Shaping a nanobody against a ubiquitin-like domain

The target, a ubiquitin-like domain-containing protein from Solanoideae: MEGNKRNKRPFEEPSDKNHINLKIKSQDGTFMYYKVKPTSIMKRIFMSYSERKQILNYKTVRFLYNGNRVSSRSTVNQLGLEDGDEIDAMLDQEGGGFAN

The starting binder, a nanobody (VHH) of 118 residues: EVQLVESGGGLVQPGGSLTLSCAASGSTSGITYMAWYRQAPGKKRELVAGIDSDGIIVYMDSVKGRFTISRDNAKNSVYLQMNSLRAEDTAVYYCAAEVTRYTTIRYWGQGTLVTVSS

Backbone model:
């Protein structure tokens, strides 16, 4: 019965054996859902997110996993990401204050 | 230059299914990403699902779990299986392909209409 730590998820079905599902939560509360391989490099995912959100440079977005900034050079499995895990995207303004 | 031809649109009942197809031709070896977008009347065109050359797949929130994108690299084709269709899925669906070198150039198909109506 100690069990709400981390291993006894209610189960459902396991992920596809070659892929896991990740979600990136935007500040407006919407999600973009990614299906990736454990060997996928996070940079590709972050660039995809930024391109789909029409953000000029993905490096201006802070991507957080469990509150910690995620290195774009890490792979999915190096970060220990599991199916259903969520990454927060904190966009703090690409157009604020400049005009040109 | 890339040319895209969509097919598979039509009228369907709520809860029904459709499969959209998109075939790319022309200078297709440089395609790094193919995707489906949709545009409902009075709304902006929005991403539905996409798949890149590394097999990374993205879905919009509103379609996750109902739509599945897939790609046949040998035919330079991408497909969108749409299940559990709802009235709000009514839109013109556009295929897009991106070629990336220093910049990304996006090519669009002509669109195929999907109407979900009882």
């Amino acid at each position: 019965m100690e069990g709400n730590k981390r291993n006894k998820r209610p189960f459902e079905e396991p992920s596809d054996k070659n892929h896991i599902n990740l979600k990136i939560k935007s500040q407006d509360g919407t999600f973009m859902y990614y299906k990736v391989k454990p060997t996928s490099i996070m940079k590709r995912i972050f660039m995809s997110y930024s391109e789909r959100k029409q953000i000029l440079n993905y490096k201006t977005v802070r991507f957080l996993y469990n509150g910690n900034r995620v290195s774009s050079r890490s792979t999915v499995n190096q970060l220990g990401l599991e199916d259903g895990d969520e990454i927060d995207a904190m966009l703090d303004q690409e157009g604020g204050g400049f005009a040109n | 230059e890339v040319q895209l031809v969509e097919s598979g649109g039509g009228l369907v009942q709520p809860g029904g299914s459709l499969t959209l197809s998109c075939a790319a031709s022309g200078s297709t070896s440089g395609i790094t990403y193919m995707a489906w977008y949709r545009q409902a009347p009075g709304k902006k065109r929005e991403l539905v699902a996409g798949i890149d050359s590394d097999g990374i797949i993205v879905y919009m929130d509103s379609v996750k779990g109902r739509f599945t994108i897939s790609r046949d690299n040998a035919k330079n084709s991408v497909y969108l299986q749409m299940n559990s269709l709802r009235a709000e899925d009514t839109a013109v669906y556009y295929c897009a392909a991106e070629v990336t070198r220093y910049t990304t150039i996006r090519y669009w198909g002509q669109g195929t209409l999907v109407t979900v109506s009882s």

The site had two parts. Strands of the target offered backbone hydrogen bonds at Tyr33 and Lys35, with Met32, Tyr34 and Val36 forming a hydrophobic surface. Beside them, a helical stretch presented Arg44, Ser48, Glu51 and Arg52. The binder's CDR2 ran along the strand and reached target Arg44, while CDR1, CDR3 and framework Leu47 gathered around target Arg52.

Numbering is sequential along each chain and follows no antibody scheme. All structures and changes in binding described here were computed, and none was measured.

1. The edit Y33D replaced binder Tyr33 in CDR1, which lay against target Arg52 and hydrogen-bonded to it. After this edit, the binder showed a predicted loss in affinity relative to the starting design. Asp33 formed a salt bridge with the arginine but gave up the packing, which suggests that a ring against this long, flat-ended side chain was worth more than an opposite charge. Tyrosine stayed.

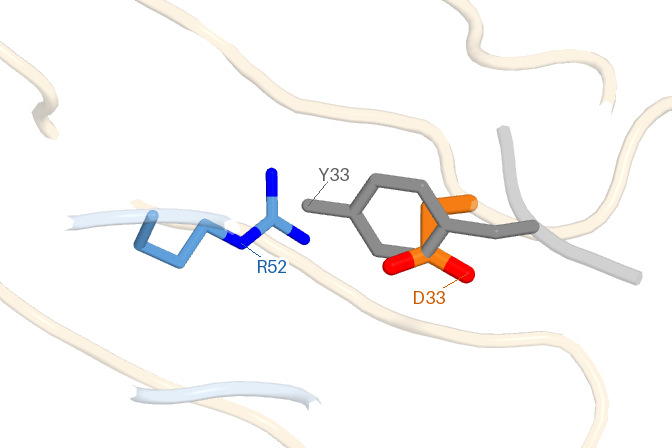
Y33D beside target Arg52, with the old side chain in gray, the new one in orange and the target in blue. Here and below, any dashes link polar atoms that lie close in one sampled model; the text goes by what most predictions agree on, which may be fewer bonds.

2. The binder next received V58F, at a CDR2 valine that touched target Met32 and Tyr34. The computed outcome for binding was a decline, and the edit was dropped. Phe58 kept both partners and reached target Arg52, but the pose shifted. Although new contacts formed elsewhere, binder Tyr33 and Leu47 lost their hold on that arginine. The ring was probably too bulky to fit without moving the binder.

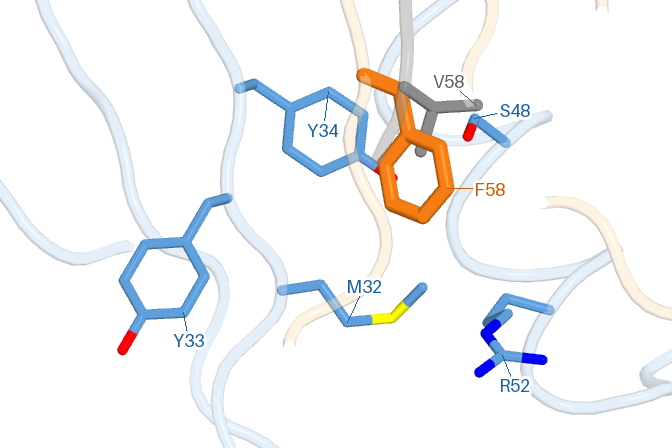
V58F with target Met32, Tyr34 and Arg52 among the surrounding residues.

3. D52W/V58W put tryptophans in place of binder Asp52, which formed a salt bridge with target Arg44, and binder Val58, which rested on target Met32 and Tyr34. The predicted effect on binding was strongly detrimental, and the starting design stood. No reliable pose emerged, so contacts could not explain the result. Crowding was plausible, but neither edit could be blamed alone.

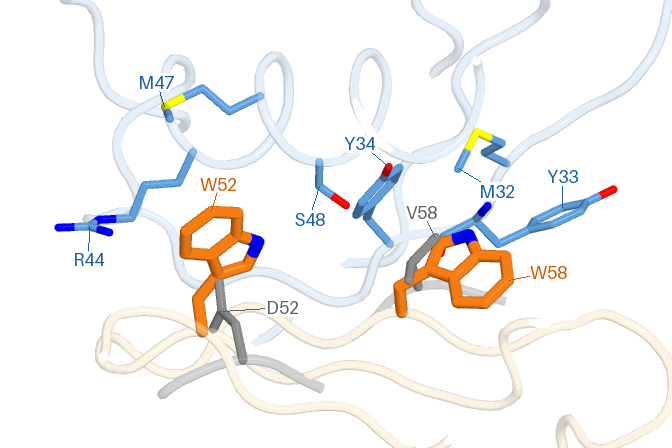
D52W/V58W amid target residues including Met32, Tyr34, Arg44 and Ser48.

4. I57E changed a CDR2 isoleucine that leaned on target Lys35 and shared a backbone hydrogen bond with it. With this edit included, the binder was expected to outbind the starting design, and it became the best design so far. Glu57 kept both interactions, and binder Ile56 gained contact with target Ile45. A negative charge near the lysine may have helped, although no salt bridge appeared.

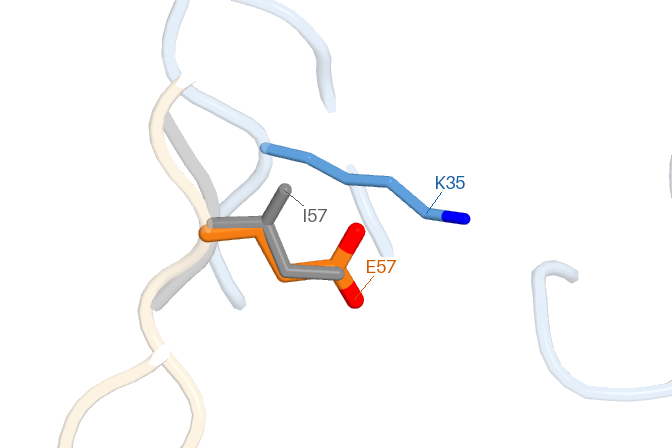
I57E next to target Lys35.

5. R106E reversed the charge of binder Arg106 in CDR3, which sat near the similarly charged target Arg52. After the edit, modelled affinity fell below that of the best design so far, so arginine was retained. Glu106 found no steady partner. Binder Tyr102 picked up target Met47, but binder Arg101 came near target Arg44 and binder Ile56 left target Ser40. One repulsion may simply have been traded for another.

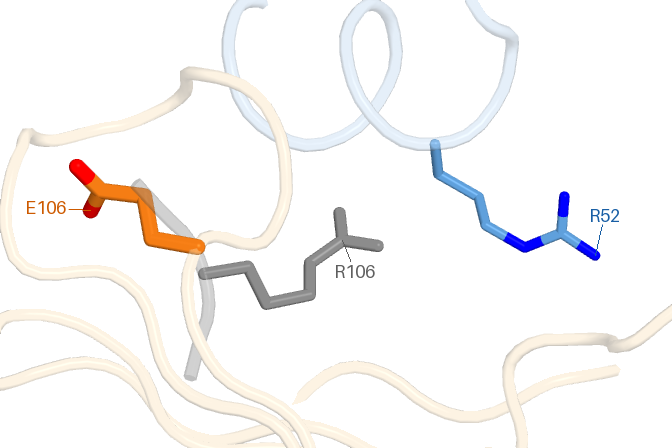
R106E and target Arg52.

6. This step made the edits E57D/E98Q. Binder Glu57 lay along target Lys35, while binder Glu98 in CDR3 formed a salt bridge with target Arg52 close to the like charge of target Glu51. The predicted outcome was a steep decline, and both edits were discarded. The binder could not be placed with confidence. Neutralizing Glu98 would remove its salt bridge, but that cost could not be separated from the shortening at position 57.

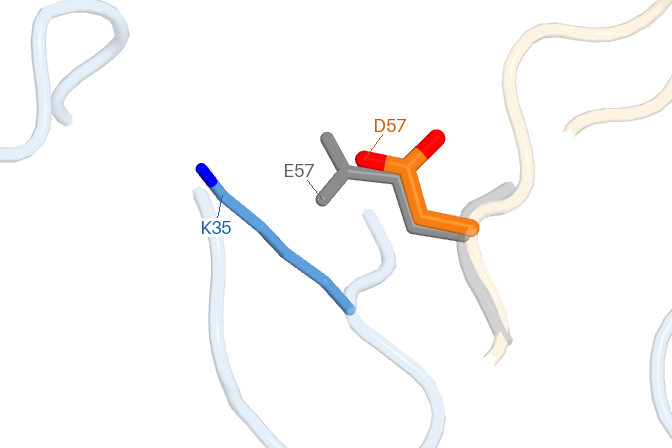
The E57D edit near target Lys35.

7. D54E/I56S altered two CDR2 residues: Asp54, which paired with target Arg44, and Ile56, which nestled among target Tyr34, Val36, Ser40, Arg44 and Ile45. The effect on computed binding was severely detrimental, and neither edit was kept. Glu54 preserved the salt bridge and added a backbone hydrogen bond to target Lys37. Ser56 hydrogen-bonded to target Ser40 but packed only against target Val36. Lost hydrophobic contact between strand and helix seemed the likelier cause, though the pair did not isolate it.

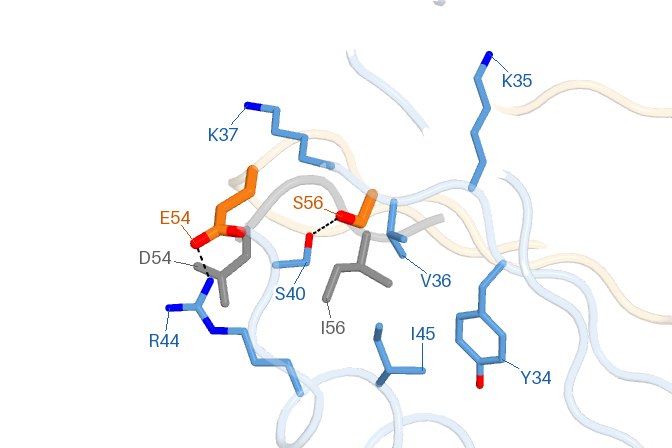
D54E/I56S with target residues including Tyr34, Val36, Lys37, Ser40 and Arg44.

8. V58L lengthened binder Val58, which by then touched only target Tyr34. Carrying this edit, the binder was predicted to outbind the best design so far, and Leu58 was carried forward with Glu57. The leucine spanned target Met32, Tyr34 and Arg52, and binder Met60 also settled against target Met32, although binder Tyr33 lost its hydrogen bond to the arginine. Leucine apparently supplied the reach of phenylalanine without the rigid bulk that went with a shifted pose.

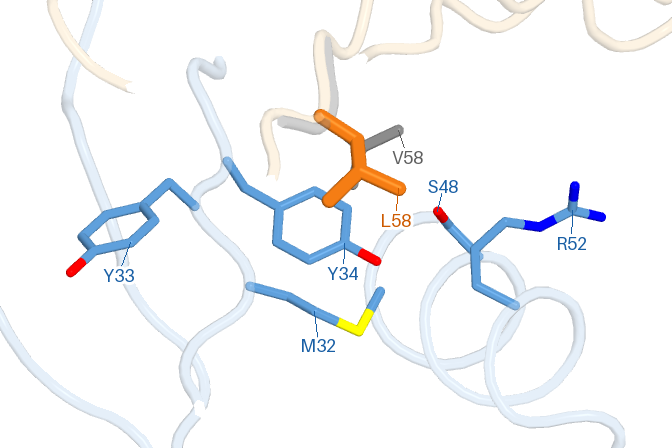
V58L facing target Met32, Tyr34, Ser48 and Arg52.

9. I105H replaced a CDR3 isoleucine that had no lasting contact with the target. After the edit, predicted affinity was about level with that of the best design so far, which stayed unchanged. His105 made no steady contact either, so the position probably lay outside the working interface.

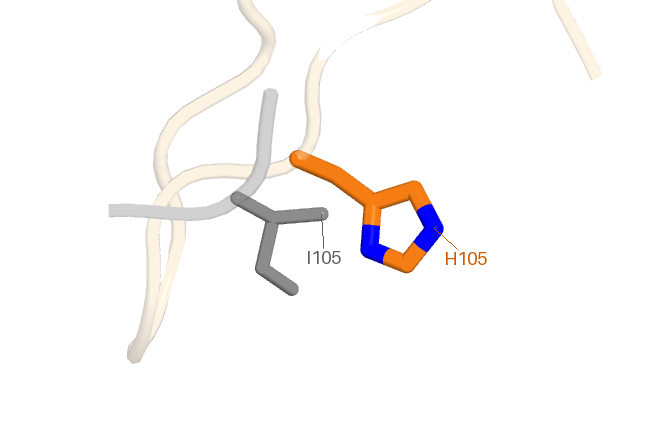
I105H, with no target residue near enough to be drawn.

10. The edit Y59R was made at binder Tyr59 in CDR2, whose backbone hydrogen-bonded to that of target Tyr33. The modelled outcome for binding was a decline, and tyrosine was kept. Arg59 maintained the backbone bond, but binder Lys64 lost a hydrogen bond to target Asn21. The tyrosine side chain may have helped to position the neighboring framework.

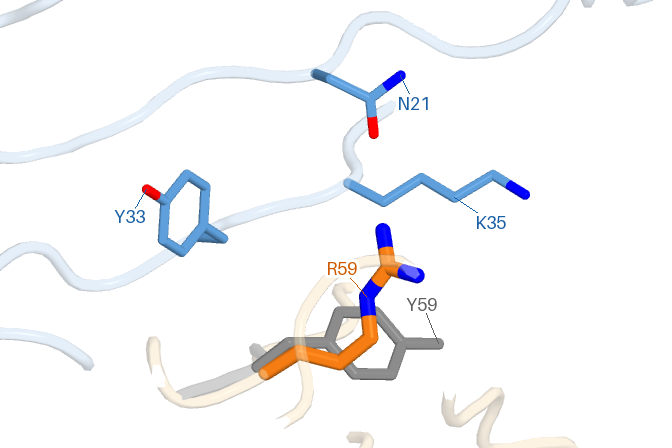
Y59R with target Asn21, Tyr33 and Lys35.

11. Y59K put lysine at the same binder tyrosine, the backbone partner of target Tyr33. Its predicted effect on binding was strongly detrimental, and it was set aside. Again the backbone bond survived while binder Lys64 parted from target Asn21. A flexible cation seemed a poor substitute for the ring, though the contacts did not explain why lysine fared worse than arginine.

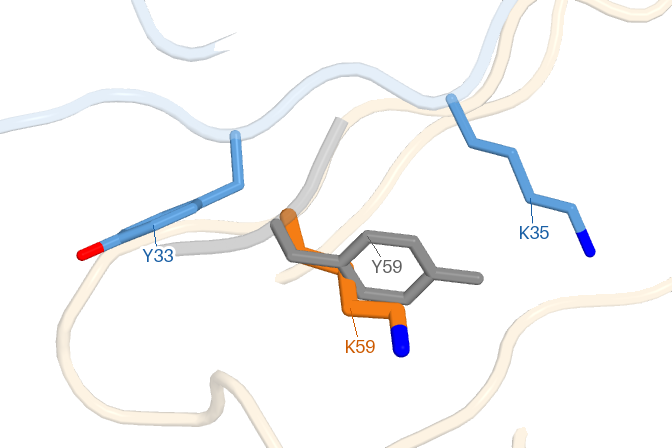
Y59K alongside target Tyr33 and Lys35.

12. E57Q/Y59V changed both binder residues that paired with the target's backbone, Glu57 at Lys35 and Tyr59 at Tyr33. With these edits, the binder was expected to fall far short of the best design so far, and neither was adopted. Both backbone bonds and the packing against target Lys35 persisted, but the link from binder Lys64 to target Asn21 disappeared again. The missing charge, the missing ring or both could have been responsible.

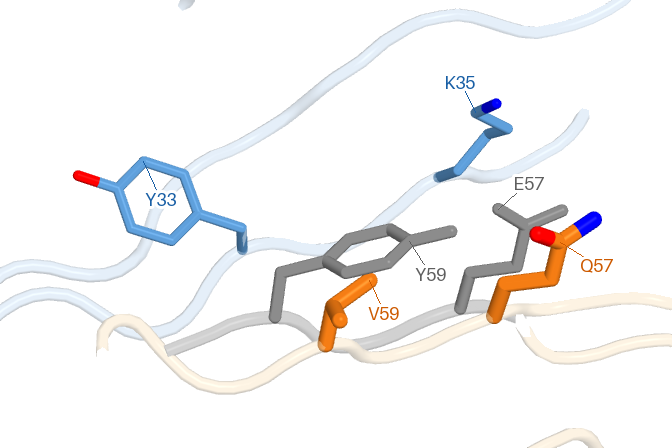
E57Q/Y59V opposite target Tyr33 and Lys35.

13. Y33D/Y59W replaced binder Tyr33, which rested on target Arg52, and binder Tyr59, bonded to the backbone of target Tyr33. After these edits, the binder showed a large loss in computed affinity, and the pair was rejected. Asp33 only grazed the arginine. Trp59 kept the backbone bond and spread over target Tyr33, Tyr34 and Lys35, yet binder Leu58 lost target Met32 and Arg52, and binder Lys64 lost target Asn21. Y33D had already been unfavorable alone, so the tryptophan's share was uncertain.

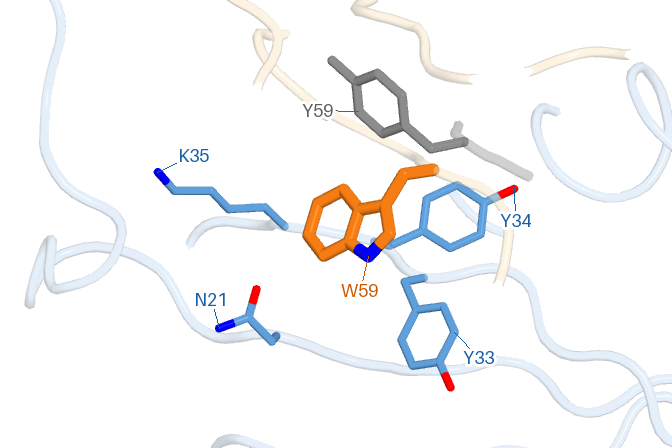
The Y59W edit with target Asn21, Tyr33, Tyr34 and Lys35.

14. The binder received D54E/E98R. Its Asp54 lay against target Arg44 in a salt bridge, and its Glu98 bridged to target Arg52 near target Glu51. The predicted outcome was a decline, so both original residues stayed. Glu54 still touched its arginine but without the bridge, while Arg98 paired with target Glu51, and binder Tyr33 came away from target Arg52. The new ion pair apparently did not repay the looser hold on the target's arginines.

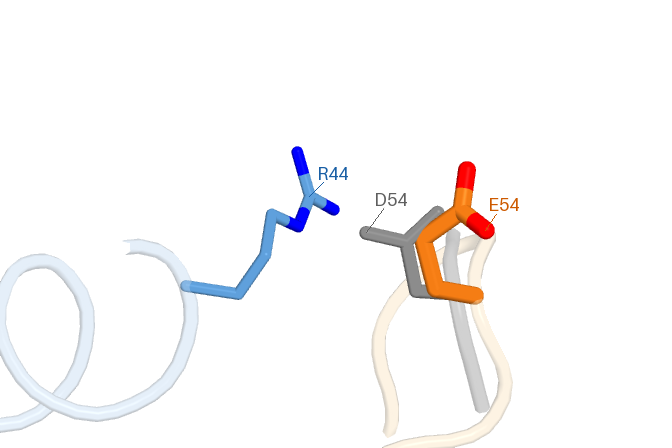
The D54E edit beside target Arg44.

15. E57Y/T104N exchanged binder Glu57, which lay along target Lys35, and binder Thr104 in CDR3, which just brushed target Glu51. The modelled effect on binding was detrimental, and the edits were not carried on. Tyr57 kept the lysine contacts and added target His19, while Asn104 had no steady partner. The pose shifted, bringing binder Arg101 near target Arg44. That repulsion or the loss of the acid may have outweighed the added packing.

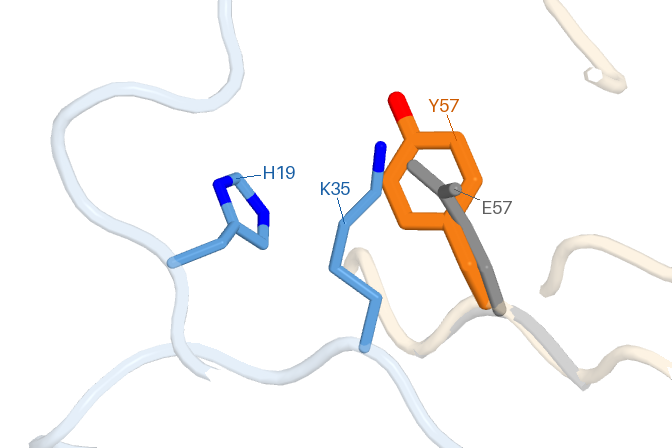
The E57Y edit with target His19 and Lys35.

16. E98S removed the charge of binder Glu98, which was attracted to target Arg52 but close to target Glu51. With serine there, the binder was predicted to underperform the best design so far, and glutamate remained. Ser98 made no stable contact. Binder Tyr33 lost target Arg52 and binder Met60 lost target Met32, though binder Tyr102 gained target Met47. The salt bridge probably helped to organize the contacts around the arginine, consistent with the pairs containing E98Q and E98R.

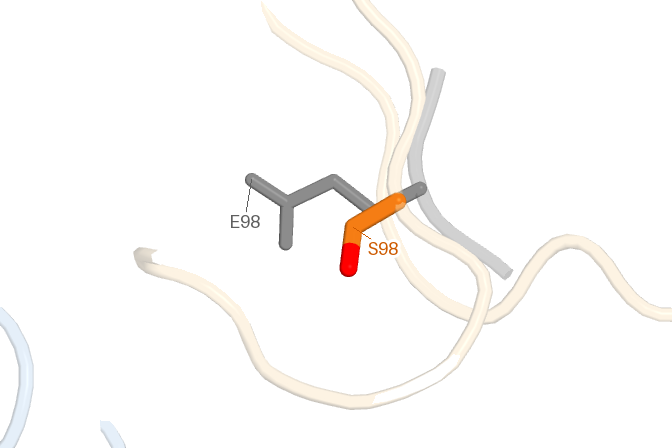
E98S, with the earlier binder laid onto the new pose and no target residue close enough to draw.

17. I56V trimmed one carbon from binder Ile56, which sat among target Tyr34, Val36, Ser40, Arg44 and Ile45. After this edit, predicted affinity dropped far below that of the best design so far, and isoleucine was kept. Val56 reached only target Val36. As the serine in step 7 had suggested, this hollow seemed to need isoleucine's full length, and hydrophobic character alone was not enough.

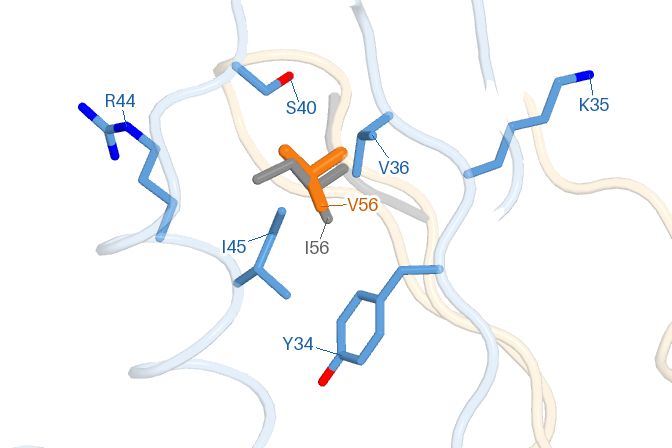
I56V among target Tyr34, Val36, Ser40, Arg44 and Ile45.

18. The edits Y33F/D52L were made at binder Tyr33, still resting on target Arg52, and binder Asp52, by now scarcely in contact with target Arg44. The computed outcome for binding was an improvement, and both were carried forward. Phe33 kept the packing against target Arg52, and Leu52 settled on target Ser48. A hydroxyl and a carboxylate that no longer bonded to the target were probably costly to bury, but neither edit was tried alone.

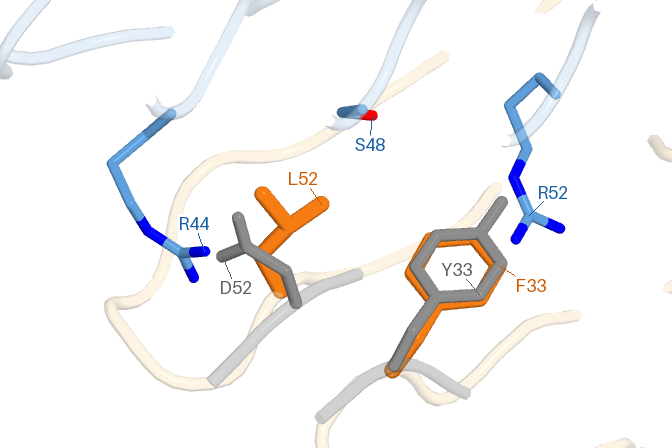
Y33F/D52L with target Arg44, Ser48 and Arg52.

19. S53Q lengthened binder Ser53 in CDR2, which hydrogen-bonded to target Arg44. The predicted effect on binding was about neutral, and serine stayed. Gln53 made only glancing contact with the arginine, suggesting that this hydrogen bond contributed little.

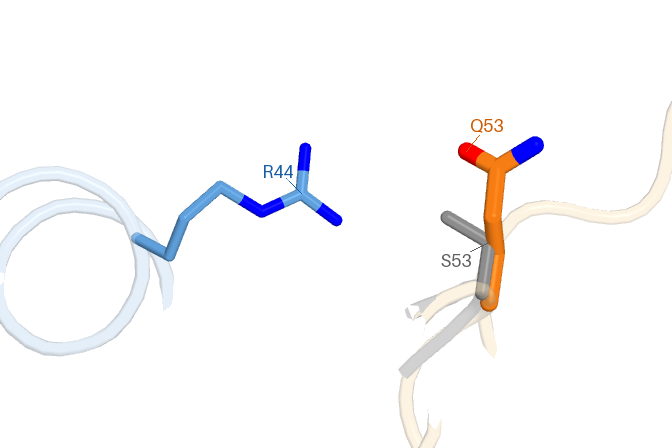
S53Q near target Arg44.

The best design overall came from step 18. It carried Y33F/D52L/I57E/V58L and had a confidently modelled interface, with predicted binding far better than that of the starting design.

Its sequence: EVQLVESGGGLVQPGGSLTLSCAASGSTSGITFMAWYRQAPGKKRELVAGILSDGIELYMDSVKGRFTISRDNAKNSVYLQMNSLRAEDTAVYYCAAEVTRYTTIRYWGQGTLVTVSS

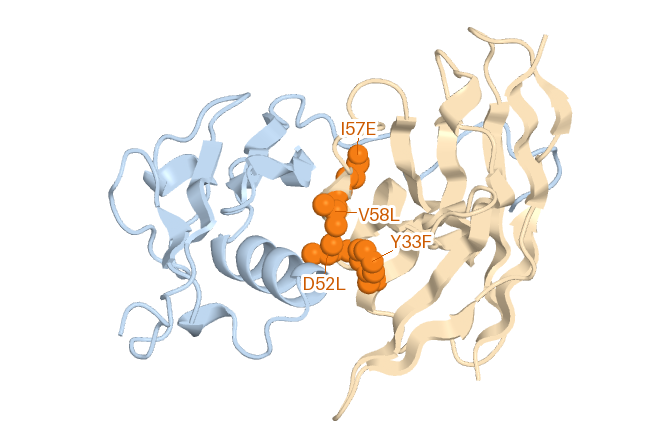
The whole final complex, with the target in pale blue, the binder in pale orange and the side chains that differ from the start as orange spheres.

Along the target's strand, the predictions favored a CDR2 that paired backbone to backbone through binder positions 57 and 59, with glutamate at 57 beside target Lys35 and tyrosine at 59. They also favored closely fitted aliphatic side chains: isoleucine at 56 against target Tyr34 and Val36, and leucine at 58 across target Met32, Tyr34 and Arg52. Along the helix, they favored keeping binder Asp54 and Glu98 as partners for target Arg44 and Arg52. Phenylalanine at binder position 33, on target Arg52, and leucine at 52, on target Ser48, were favored as a pair.

The predictions argued against shrinking binder position 56, placing an aromatic ring at 58, replacing Tyr59, trading the ring at 33 for an acid, removing the acid at 98 or reversing the charge at 106. A new salt bridge or a larger side chain tended not to pay when it cost the packing already in place.